The target is a putative bacterial pterin-4-alpha-carbinolamine dehydratase, possibly a single domain of the full protein. The site is a mostly helical surface with an adjoining loop near the C-terminus, and the binder is a 115-residue nanobody. All structures and binding verdicts here come from computation, and none has been measured in an experiment.

Target sequence: MNSDTIAERLRGLAGWSLSGNAIAKEFRFPDFDAAMAFVNAVADIAREEDHHPDLEVGYSRVRVSYTTHSAGGLSERDFASATRVEQLPGR

Starting nanobody: QVQLQESGGGLVQAGGSLRLSCAVSGITFSKAWMYWYRQAPGKQRELVAIISSGGTILYADSAKGRFTISRDNTKNTVYLQMDNLKPEDTAVYYCNAVRRYSDYWGQGTQVTVSS

The predicted pose of the binder on its target:
């Protein structure tokens, strides 16, 4: 996926940014239980899409990253998955 | 073909309880994500609760602690138990089912909470 297409798709995803060859966003929560509920919902999305993020989980934050290794970078699957994550209530 | 039929709405005094149901047909219910939304007059439709196909539950802040979403895959039905109701909960409540790229909406059921 070229840089112009990436920039266009990122404009549709508030708060997501390019980080290396991945897109990522950090989500914040009032406590660990809320963070883990979000993580479990993201896991359900990943199982349904067969497309899994990298996750960094703290006690009140979760950083979600998507990339497509078989594509050597970003693919439409990364943006589709990020879009579903954005539709979760979480903050 | 696909039908979502809400029931259980009505008029209730503040502090009371209602249980909404949404019966779903025409899709594989166990693989659908089920949502409850509500819309008060003059307001935008807002999310109330989600229950995923895997059973993960998320609530909007307005619903936390008072509302409980659940599902019964043997009856193809999603529920919203609403306790300690307040006048601001007055709205049309909508059931929404999402599977892959398709979403389906019920016709809504009116909930009216009098003071």
């Amino acid at each position: 996926m070229n840089s112009d297409t990436i920039a266009e798709r990122l404009r549709g995803l508030a708060g997501w940014s390019l980080s290396g060859n991945a897109i990522a966003k950090e989500f914040r929560f009032p406590d660990f239980d809320a963070a883990m509920a979000f993580v479990n919902a993201v896991a359900d999305i990943a199982r349904e899409e067969d497309h899994h993020p990298d996750l960094e989980v703290g006690y009140s934050r979760v950083r979600v990253s998507y990339t497509t290794h078989s594509a050597g970078g970003l693919s439409e699957r990364d943006f589709a998955s990020a879009t579903r994550v954005e539709q979760l209530p979480g903050r | 073909q696909v039908q979502l039929q809400e029931s259980g709405g009505g008029l209730v005094q503040a502090g009371g309880s209602l249980r909404l149901s949404c019966a779903v047909s025409g899709i594989t219910f166990s693989k659908a994500w089920m949502y409850w939304y509500r819309q008060a007059p003059g307001k935008q439709r807002e999310l109330v609760a989600i229950i995923s196909s895997g059973g993960t539950i998320l609530y909007a802040d307005s619903a936390k602690g008072r509302f409980t979403i659940s599902r019964d895959n043997t009856k193809n039905t999603v529920y919203l138990q609403m306790d300690n109701l307040k006048p601001e909960d007055t709205a049309v409540y909508y059931c929404n089912a999402v599977r892959r790229y398709s979403d389906y909406w019920g016709q809504g059921t009116q909930v009216t909470v009098s003071s």

Numbering runs sequentially along each chain and follows no antibody scheme. On the target, a helical stretch presents nonpolar Ala37, Phe38, Ala41 and Ile45 alongside polar Asn40, acidic Asp44, Glu48 and Glu49, and basic Arg47. Helical Arg84 and Gln87 lead into the loop that carries Leu88, Pro89 and Arg91.

The starting nanobody meets this surface through Trp33 in CDR1, framework Leu47, and CDR2 residues Ile50, Ser52, Ser53, Thr56 and Leu58. Each design adds mutations to the incumbent, the best design so far, and is compared with it.

## Design 1: I50D, T56A, Y59N

The CDR2 mutations I50D, T56A and Y59N together underperform the starting nanobody in silico. No reliable pose emerges, so only the old contacts can guide an explanation. Ile50 rests on target Pro89, where a charged aspartate would be poorly accommodated. Thr56 lies against target Asn40 and Ala41 and hydrogen-bonds to Asp44, which an alanine side chain cannot do. Tyr59 has no consistent contact. Either of the first two mutations could account for the result, and the start remains the incumbent.

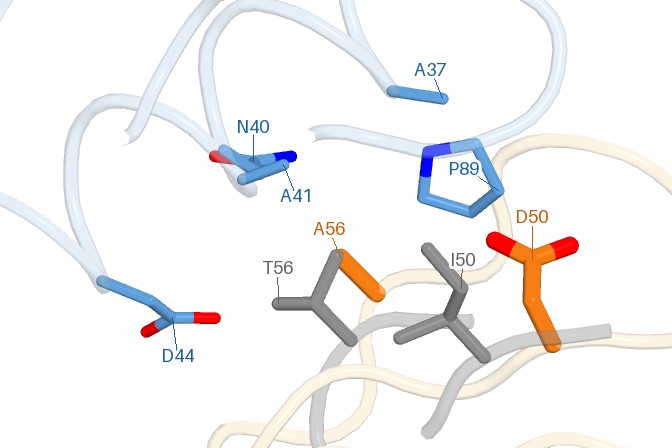
T56A and I50D near target Ala37, Asn40, Ala41, Asp44 and Pro89, with old side chains in gray, new ones in orange and target residues in blue. Only one of the repeated predictions is pictured each time, with dashes for its possible hydrogen bonds; the discussion ignores those that don't recur across predictions.

## Design 2: W33Y, S52R, G54A

With W33Y, S52R and G54A, the nanobody is predicted to bind worse, and the mutations are dropped. Trp33 covers target Asp44, Ile45, Glu48 and Leu88 and hydrogen-bonds to Glu48. Ser52 hydrogen-bonds to target Asp44, which Gly54 only grazes. Arginine complements that acid in charge but may be too long for a place that serine already bridges. The variant's placement is uncertain, so this remains an inference.

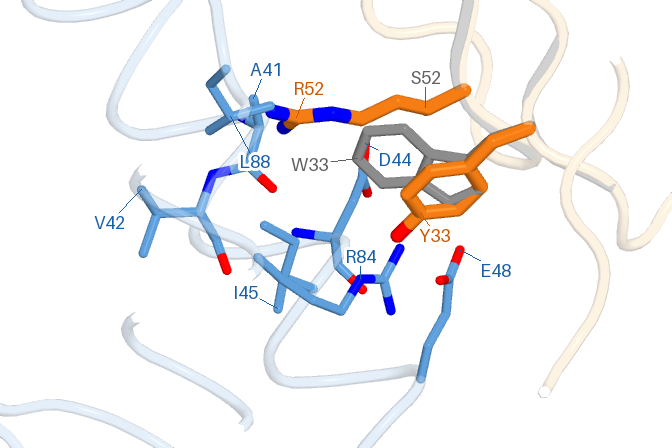
W33Y and S52R, overlaid on the incumbent's pose, with target Ala41, Asp44, Ile45, Glu48 and Leu88.

## Design 3: I50T, Y101F

Pairing I50T with Y101F underperforms in silico and is not kept. No dependable complex is modelled. Threonine puts a hydroxyl where Ile50 offers hydrocarbon to target Pro89, while phenylalanine removes the hydroxyl from Tyr101, a CDR3 residue in marginal contact with target Glu49. As in design 1, polarity beside the proline is a plausible cost, but it is not tested alone.

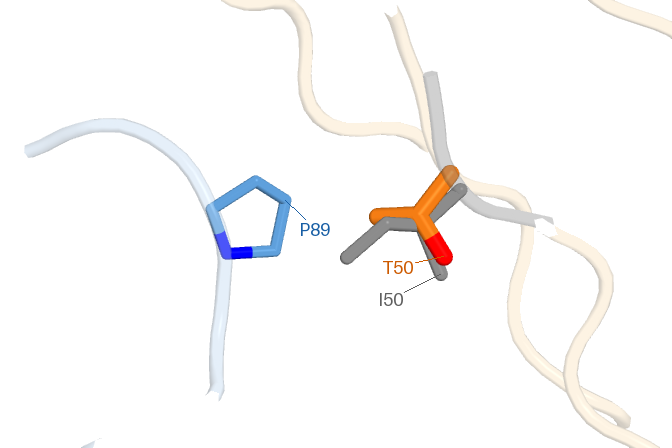
I50T beside target Pro89.

## Design 4: S52N, G54L, T56A

S52N, G54L and T56A give a design that is predicted to bind worse, leaving the incumbent in place. All three positions lie near target Asp44, and the hydroxyl-bearing residues that hydrogen-bond to it, Ser52 and Thr56, are both replaced. Disturbing that arrangement may be the problem, though the model settles on no clear pose.

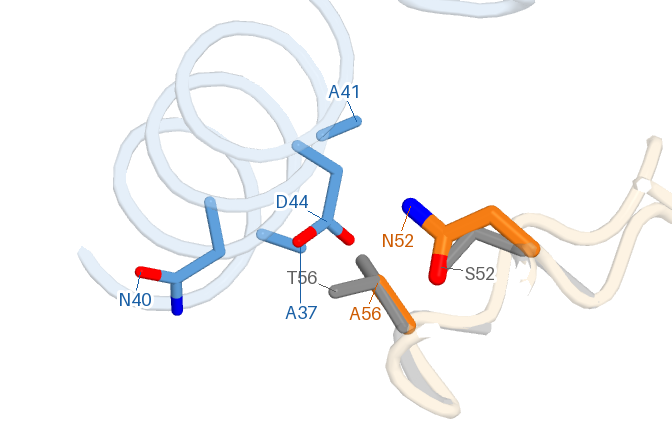
T56A and S52N, superimposed on the incumbent's pose, near target Ala37, Asn40, Ala41 and Asp44.

## Design 5: G54R

G54R outperforms the start by a wide margin in silico and becomes the incumbent. Where glycine only brushes target Asp44, arginine lies against both Asp44 and Arg47. The binder's Ile50 also gains contact with target Leu88. The long side chain adds contact surface and brings a positive charge to the aspartate, which seems to outweigh the like charge of nearby Arg47. As the only mutation, it earns the credit.

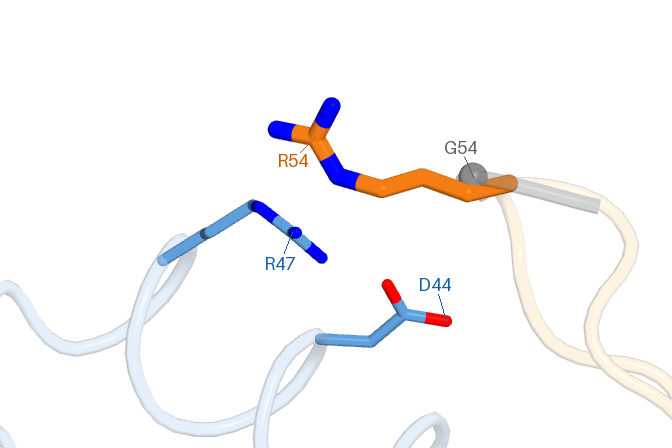
G54R with target Asp44 and Arg47.

## Design 6: T56R, L58Y

The combination of T56R and L58Y is predicted to bind far worse and is discarded. In the incumbent, Thr56 hydrogen-bonds to target Asp44, and Leu58 sits among target Ala37, Phe38, Ala41 and Pro89. Both replacements are bulkier and may crowd these close contacts, but there is no trustworthy pose in which to check.

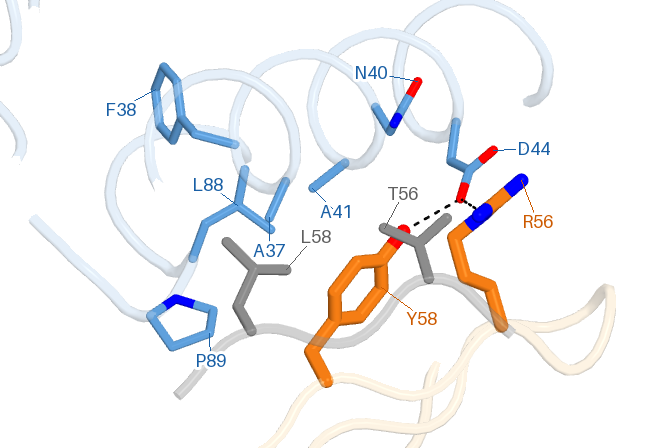
L58Y and T56R near target Ala37, Phe38, Asn40, Ala41, Asp44, Leu88 and Pro89.

## Design 7: L58A

On its own, L58A underperforms severely in silico, so Leu58 stays. The variant cannot be placed on the target with confidence. Alanine is still nonpolar, but it is probably too short to fill the space between the target's helix, at Ala37, Phe38 and Ala41, and its loop, at Pro89.

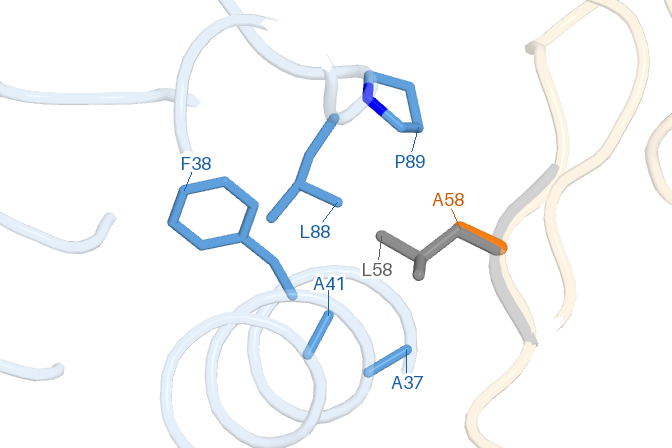
L58A, laid over the incumbent's pose, with target Ala37, Phe38, Ala41, Leu88 and Pro89.

## Design 8: W33F, I50V

W33F with I50V is predicted to bind better, and both are carried forward. Phe33 keeps contact with target Asp44 and Ile45 but gives up tryptophan's reach to Ala41, Glu48 and Leu88, including the Glu48 hydrogen bond. Val50 keeps target Pro89 and loses Leu88.

Elsewhere, binder Tyr35 now packs against target Gln87, binder Tyr37 hydrogen-bonds to it, and Ser52 packs against target Asp44. Ser53 loses its hydrogen bond to target Glu48, and Leu58 its contact with Ala41. The smaller nonpolar side chains may let the nanobody settle more comfortably against the target.

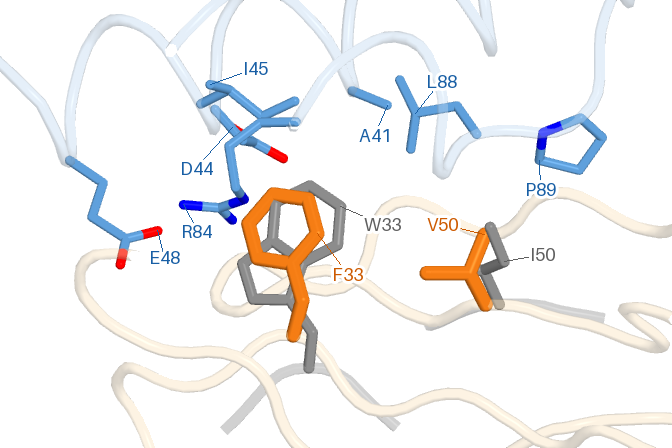
W33F and I50V with target Ala41, Asp44, Ile45, Glu48, Leu88 and Pro89.

## Design 9: A32N, S53N, R100K

A32N, S53N and R100K jointly outperform the incumbent in silico and replace it. Lys100 retains arginine's backbone hydrogen bond to target Glu48 and adds packing against Glu48 and Glu49, an acidic patch suited to its charge. Asn53 just reaches target Asp44, and position 32 has no stable contact before or after.

Hydrogen bonds from binder Tyr37 and Asn96 to target Gln87 disappear, as does that from Tyr101 to target Glu49. The contacts therefore only partly explain the gain, which belongs to the set.

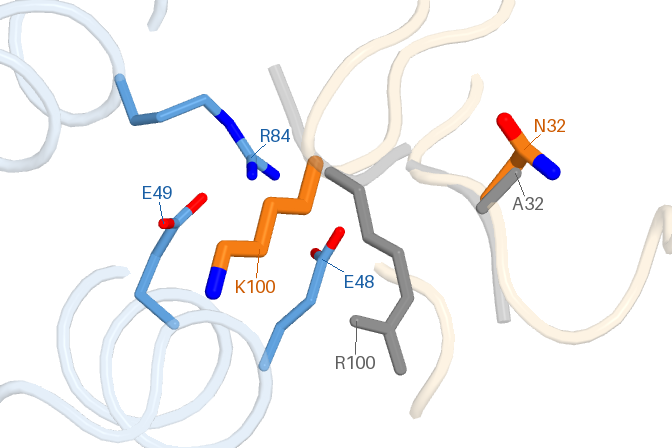
R100K and A32N, with target Glu48, Glu49 and Arg84.

## Design 10: Y35F, N53Q, L58R

Predicted binding is much worse with Y35F, N53Q and L58R, and none is retained. The pose is unresolved. Tyr35, against target Gln87, loses only its hydroxyl, and Asn53, at the fringe of target Asp44, grows slightly longer. The likeliest cause is Arg58, which brings a charge to leucine's nonpolar setting of target Ala37, Phe38, Ala41, Leu88 and Pro89.

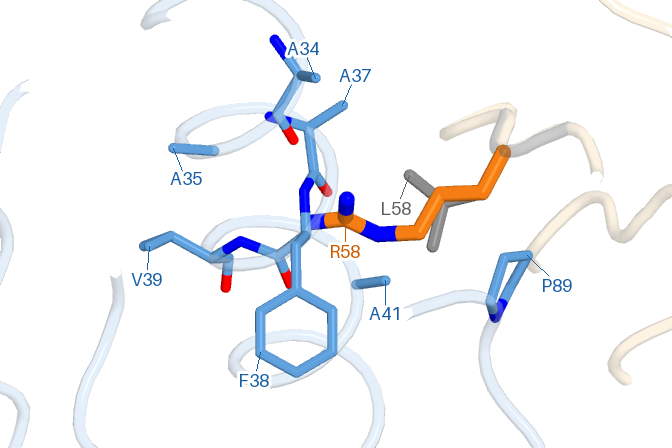
L58R, overlaid on the incumbent's pose, near target Ala37, Phe38, Ala41 and Pro89.

## Design 11: F33I, R54Q, R99G

The design carrying F33I, R54Q and R99G underperforms heavily in silico and is set aside. Isoleucine removes the flat ring that lies on target Asp44 and Ile45. Glutamine cannot make the salt bridge that Arg54 forms with target Asp44 in the incumbent. Glycine strips away Arg99's light contact with target Glu48 and Arg84 and may loosen CDR3. With no credible pose, the causes cannot be separated.

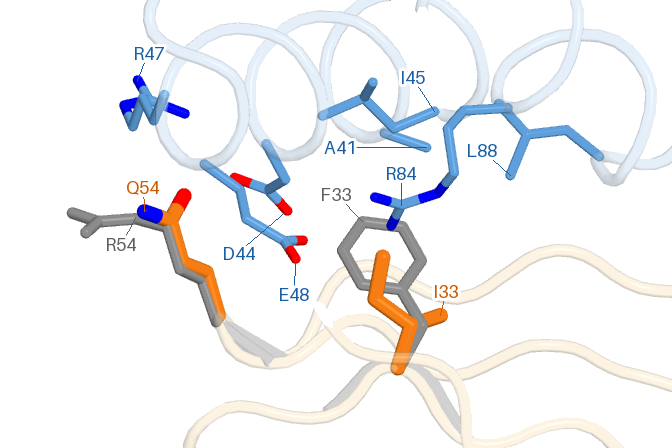
F33I and R54Q, superimposed on the incumbent's pose, with target Asp44, Ile45, Arg47 and Glu48.

## Design 12: I57P, R99E

I57P plus R99E is predicted to bind far worse, so the incumbent stands. Pro57 skims target Ala37 just as isoleucine does, while Glu99 loses arginine's slight contact with target Glu48 and Arg84. Binder Phe33 gains target Leu88, but Thr56 loses Ala41, Val98 loses Arg84, and Asp61 loses a salt bridge to Arg91. Proline may distort CDR2, or glutamate may be repelled by target Glu48. Either could explain why peripheral mutations disturb contacts elsewhere.

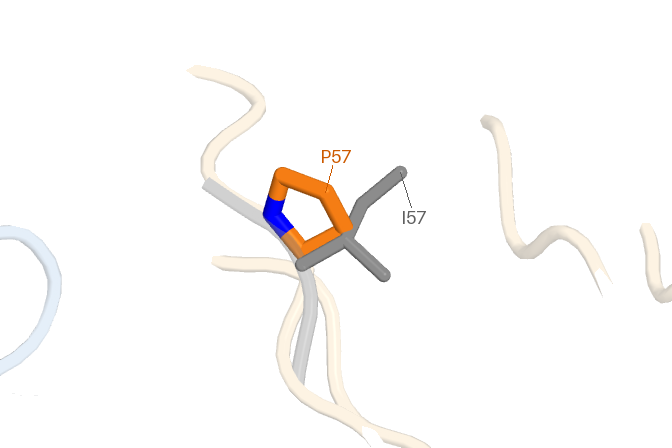
I57P, with no target residue near enough to be drawn.

## Design 13: L58F

The single mutation L58F underperforms sharply in silico and is not adopted. It yields no well-defined pose. Phenylalanine preserves the nonpolar character needed among target Ala37, Phe38, Ala41, Leu88 and Pro89, so its larger, rigid ring is the probable difficulty. Together with L58A, this suggests that size and shape both matter here.

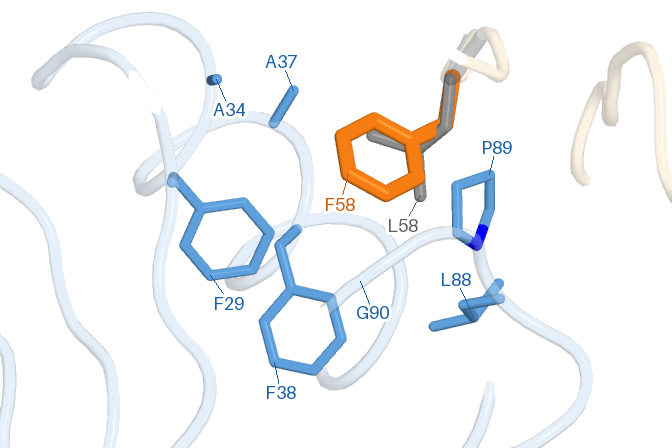
L58F among target Phe29, Ala37, Phe38, Leu88 and Pro89.

## Design 14: F33W, R54G, K100R

F33W, R54G and K100R restore three starting residues, and the result is predicted to bind much worse. Trp33 regains target Ala41, Leu88 and the Glu48 hydrogen bond. Arg100 forms a salt bridge with target Glu49 but loses lysine's contacts with Glu48, and Val98 leaves target Arg84. Gly54 has no steady contact, forfeiting arginine's packing and its salt bridge to target Asp44. Given design 5, that loss is probably a major cost. The incumbent is unchanged.

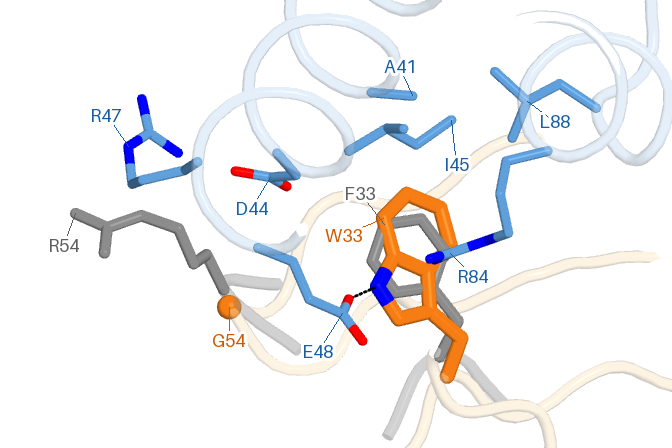
F33W and R54G with target Ala41, Asp44, Ile45, Arg47, Glu48 and Leu88.

## Design 15: V50I

V50I underperforms in silico, and valine is kept. Isoleucine touches target Leu88 as well as Pro89, whereas valine touches only Pro89. The added contact does not explain the decline, though the extra carbon may hinder seating against the loop. This isolated comparison suggests that I50V contributes to the gain in design 8.

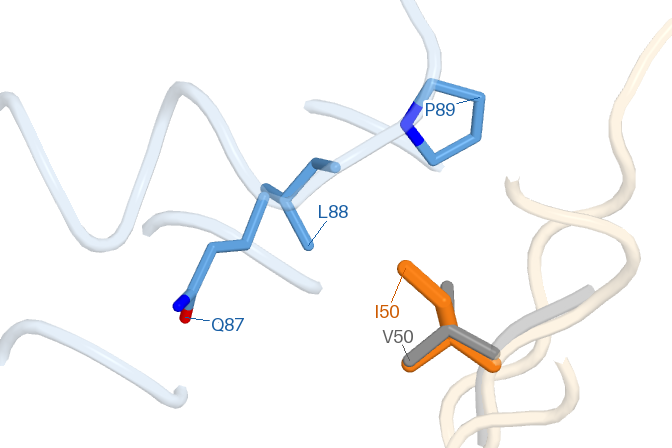
V50I beside target Gln87, Leu88 and Pro89.

## Design 16: S52T, K100H, Y101T

With S52T, K100H and Y101T, the nanobody is predicted to bind better, making this the new incumbent. Thr52 keeps serine's packing and hydrogen bond with target Asp44 and adds contact with Ala41, presumably through its methyl group. His100 keeps the backbone hydrogen bond to target Glu48 and the packing on Glu49, and trades packing on Glu48 for a hydrogen bond to Glu49. Neither Tyr101 nor Thr101 has a lasting contact. The changes at 52 and 100 are both plausible contributors, but neither is isolated.

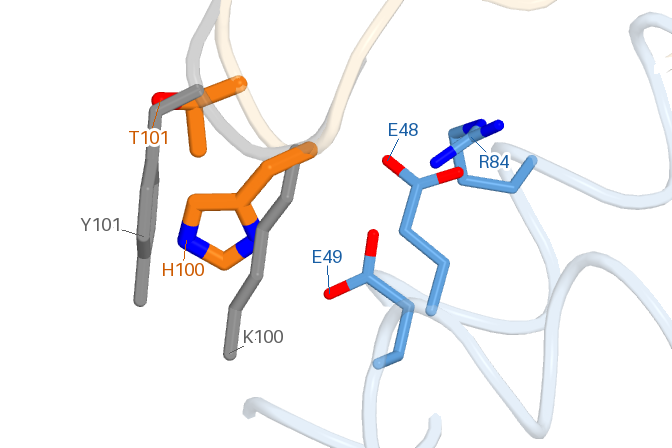
K100H and Y101T, with target Glu48, Glu49 and Arg84.

## Design 17: F33Y

F33Y is predicted to bind far worse and is dropped. Tyrosine keeps phenylalanine's packing on target Asp44 and Ile45 and adds hydrogen bonds to the backbone of Ala41 and Ile45. Binder Tyr35 also gains one to the backbone of target Gln87. These contacts do not account for the outcome. One possibility is that burying a hydroxyl against a helix, whose backbone is already hydrogen-bonded internally, costs more than it returns.

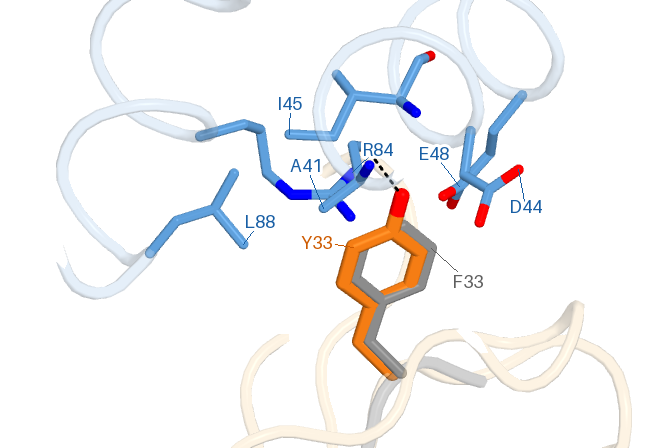
F33Y with target Ala41, Asp44, Ile45, Glu48 and Leu88.

## Design 18: L58F, V98A

Combining L58F with V98A underperforms by a large margin in silico, and the incumbent holds. Phe58 keeps target Ala37, Phe38 and Pro89 and reaches Phe29, but loses Ala41 and Leu88. Val98 packs against target Arg84, whereas alanine only grazes Arg84 and Gln87. Design 13 makes the ring a likely cause, and the thinner CDR3 contact may add to it.

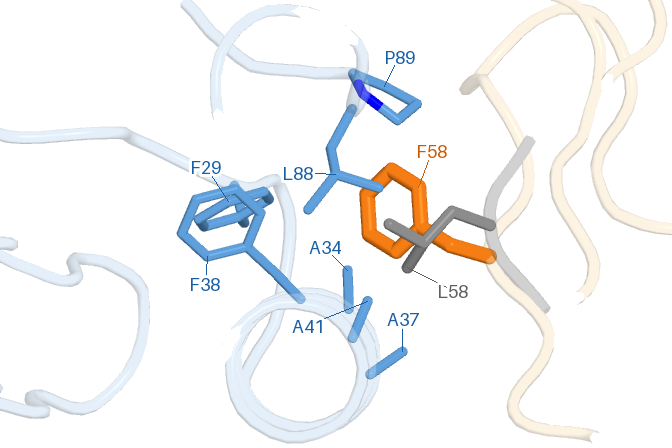
L58F among target Phe29, Ala37, Phe38, Ala41, Leu88 and Pro89.

## The best design and what the target wants

Design 16 is the best overall. It is predicted to bind far better than the start, with a confidently modelled interface, and carries A32N, W33F, I50V, S52T, S53N, G54R, R100H and Y101T.

Final nanobody: QVQLQESGGGLVQAGGSLRLSCAVSGITFSKNFMYWYRQAPGKQRELVAVITNRGTILYADSAKGRFTISRDNTKNTVYLQMDNLKPEDTAVYYCNAVRHTSDYWGQGTQVTVSS

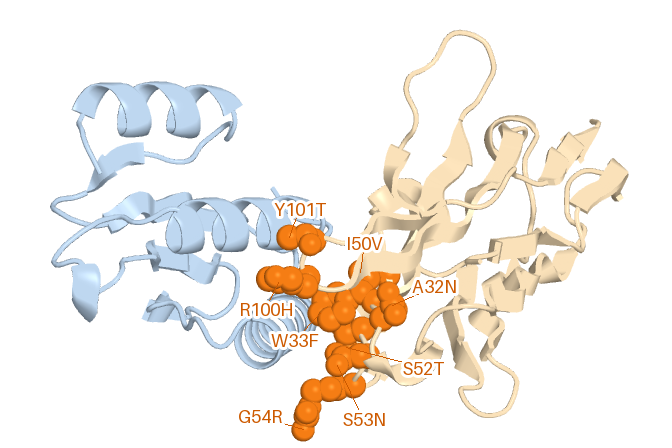
The final complex, with the target in pale blue, the nanobody in pale orange and side chains that differ from the start as orange spheres.

The predictions favor closely sized nonpolar side chains over the target's helix and loop. Single mutations support leucine at binder position 58, among target Ala37, Phe38, Ala41, Leu88 and Pro89. They also support valine over isoleucine at 50, on target Pro89, and phenylalanine over tyrosine at 33, on target Asp44 and Ile45. Binder Leu47, Tyr35 and Val98 extend the interface to target Leu88 and Pro89, Gln87 and Arg84, respectively.

Around target Asp44, the predictions favor arginine at binder position 54, with threonines at 52 and 56 as compact hydrogen-bond partners. His100 engages target Glu48 and Glu49. The evidence for 52, 56 and 100 comes only from combined mutations.

The predictions argue against shrinking or enlarging Leu58, adding a hydroxyl to Phe33, or giving up Arg54. Less directly, they disfavor polar residues at 50, a charge at 58, and long side chains at 52 or 56. On this surface, extra contacts and hydrogen bonds do not reliably improve predicted binding, and fit appears to matter more.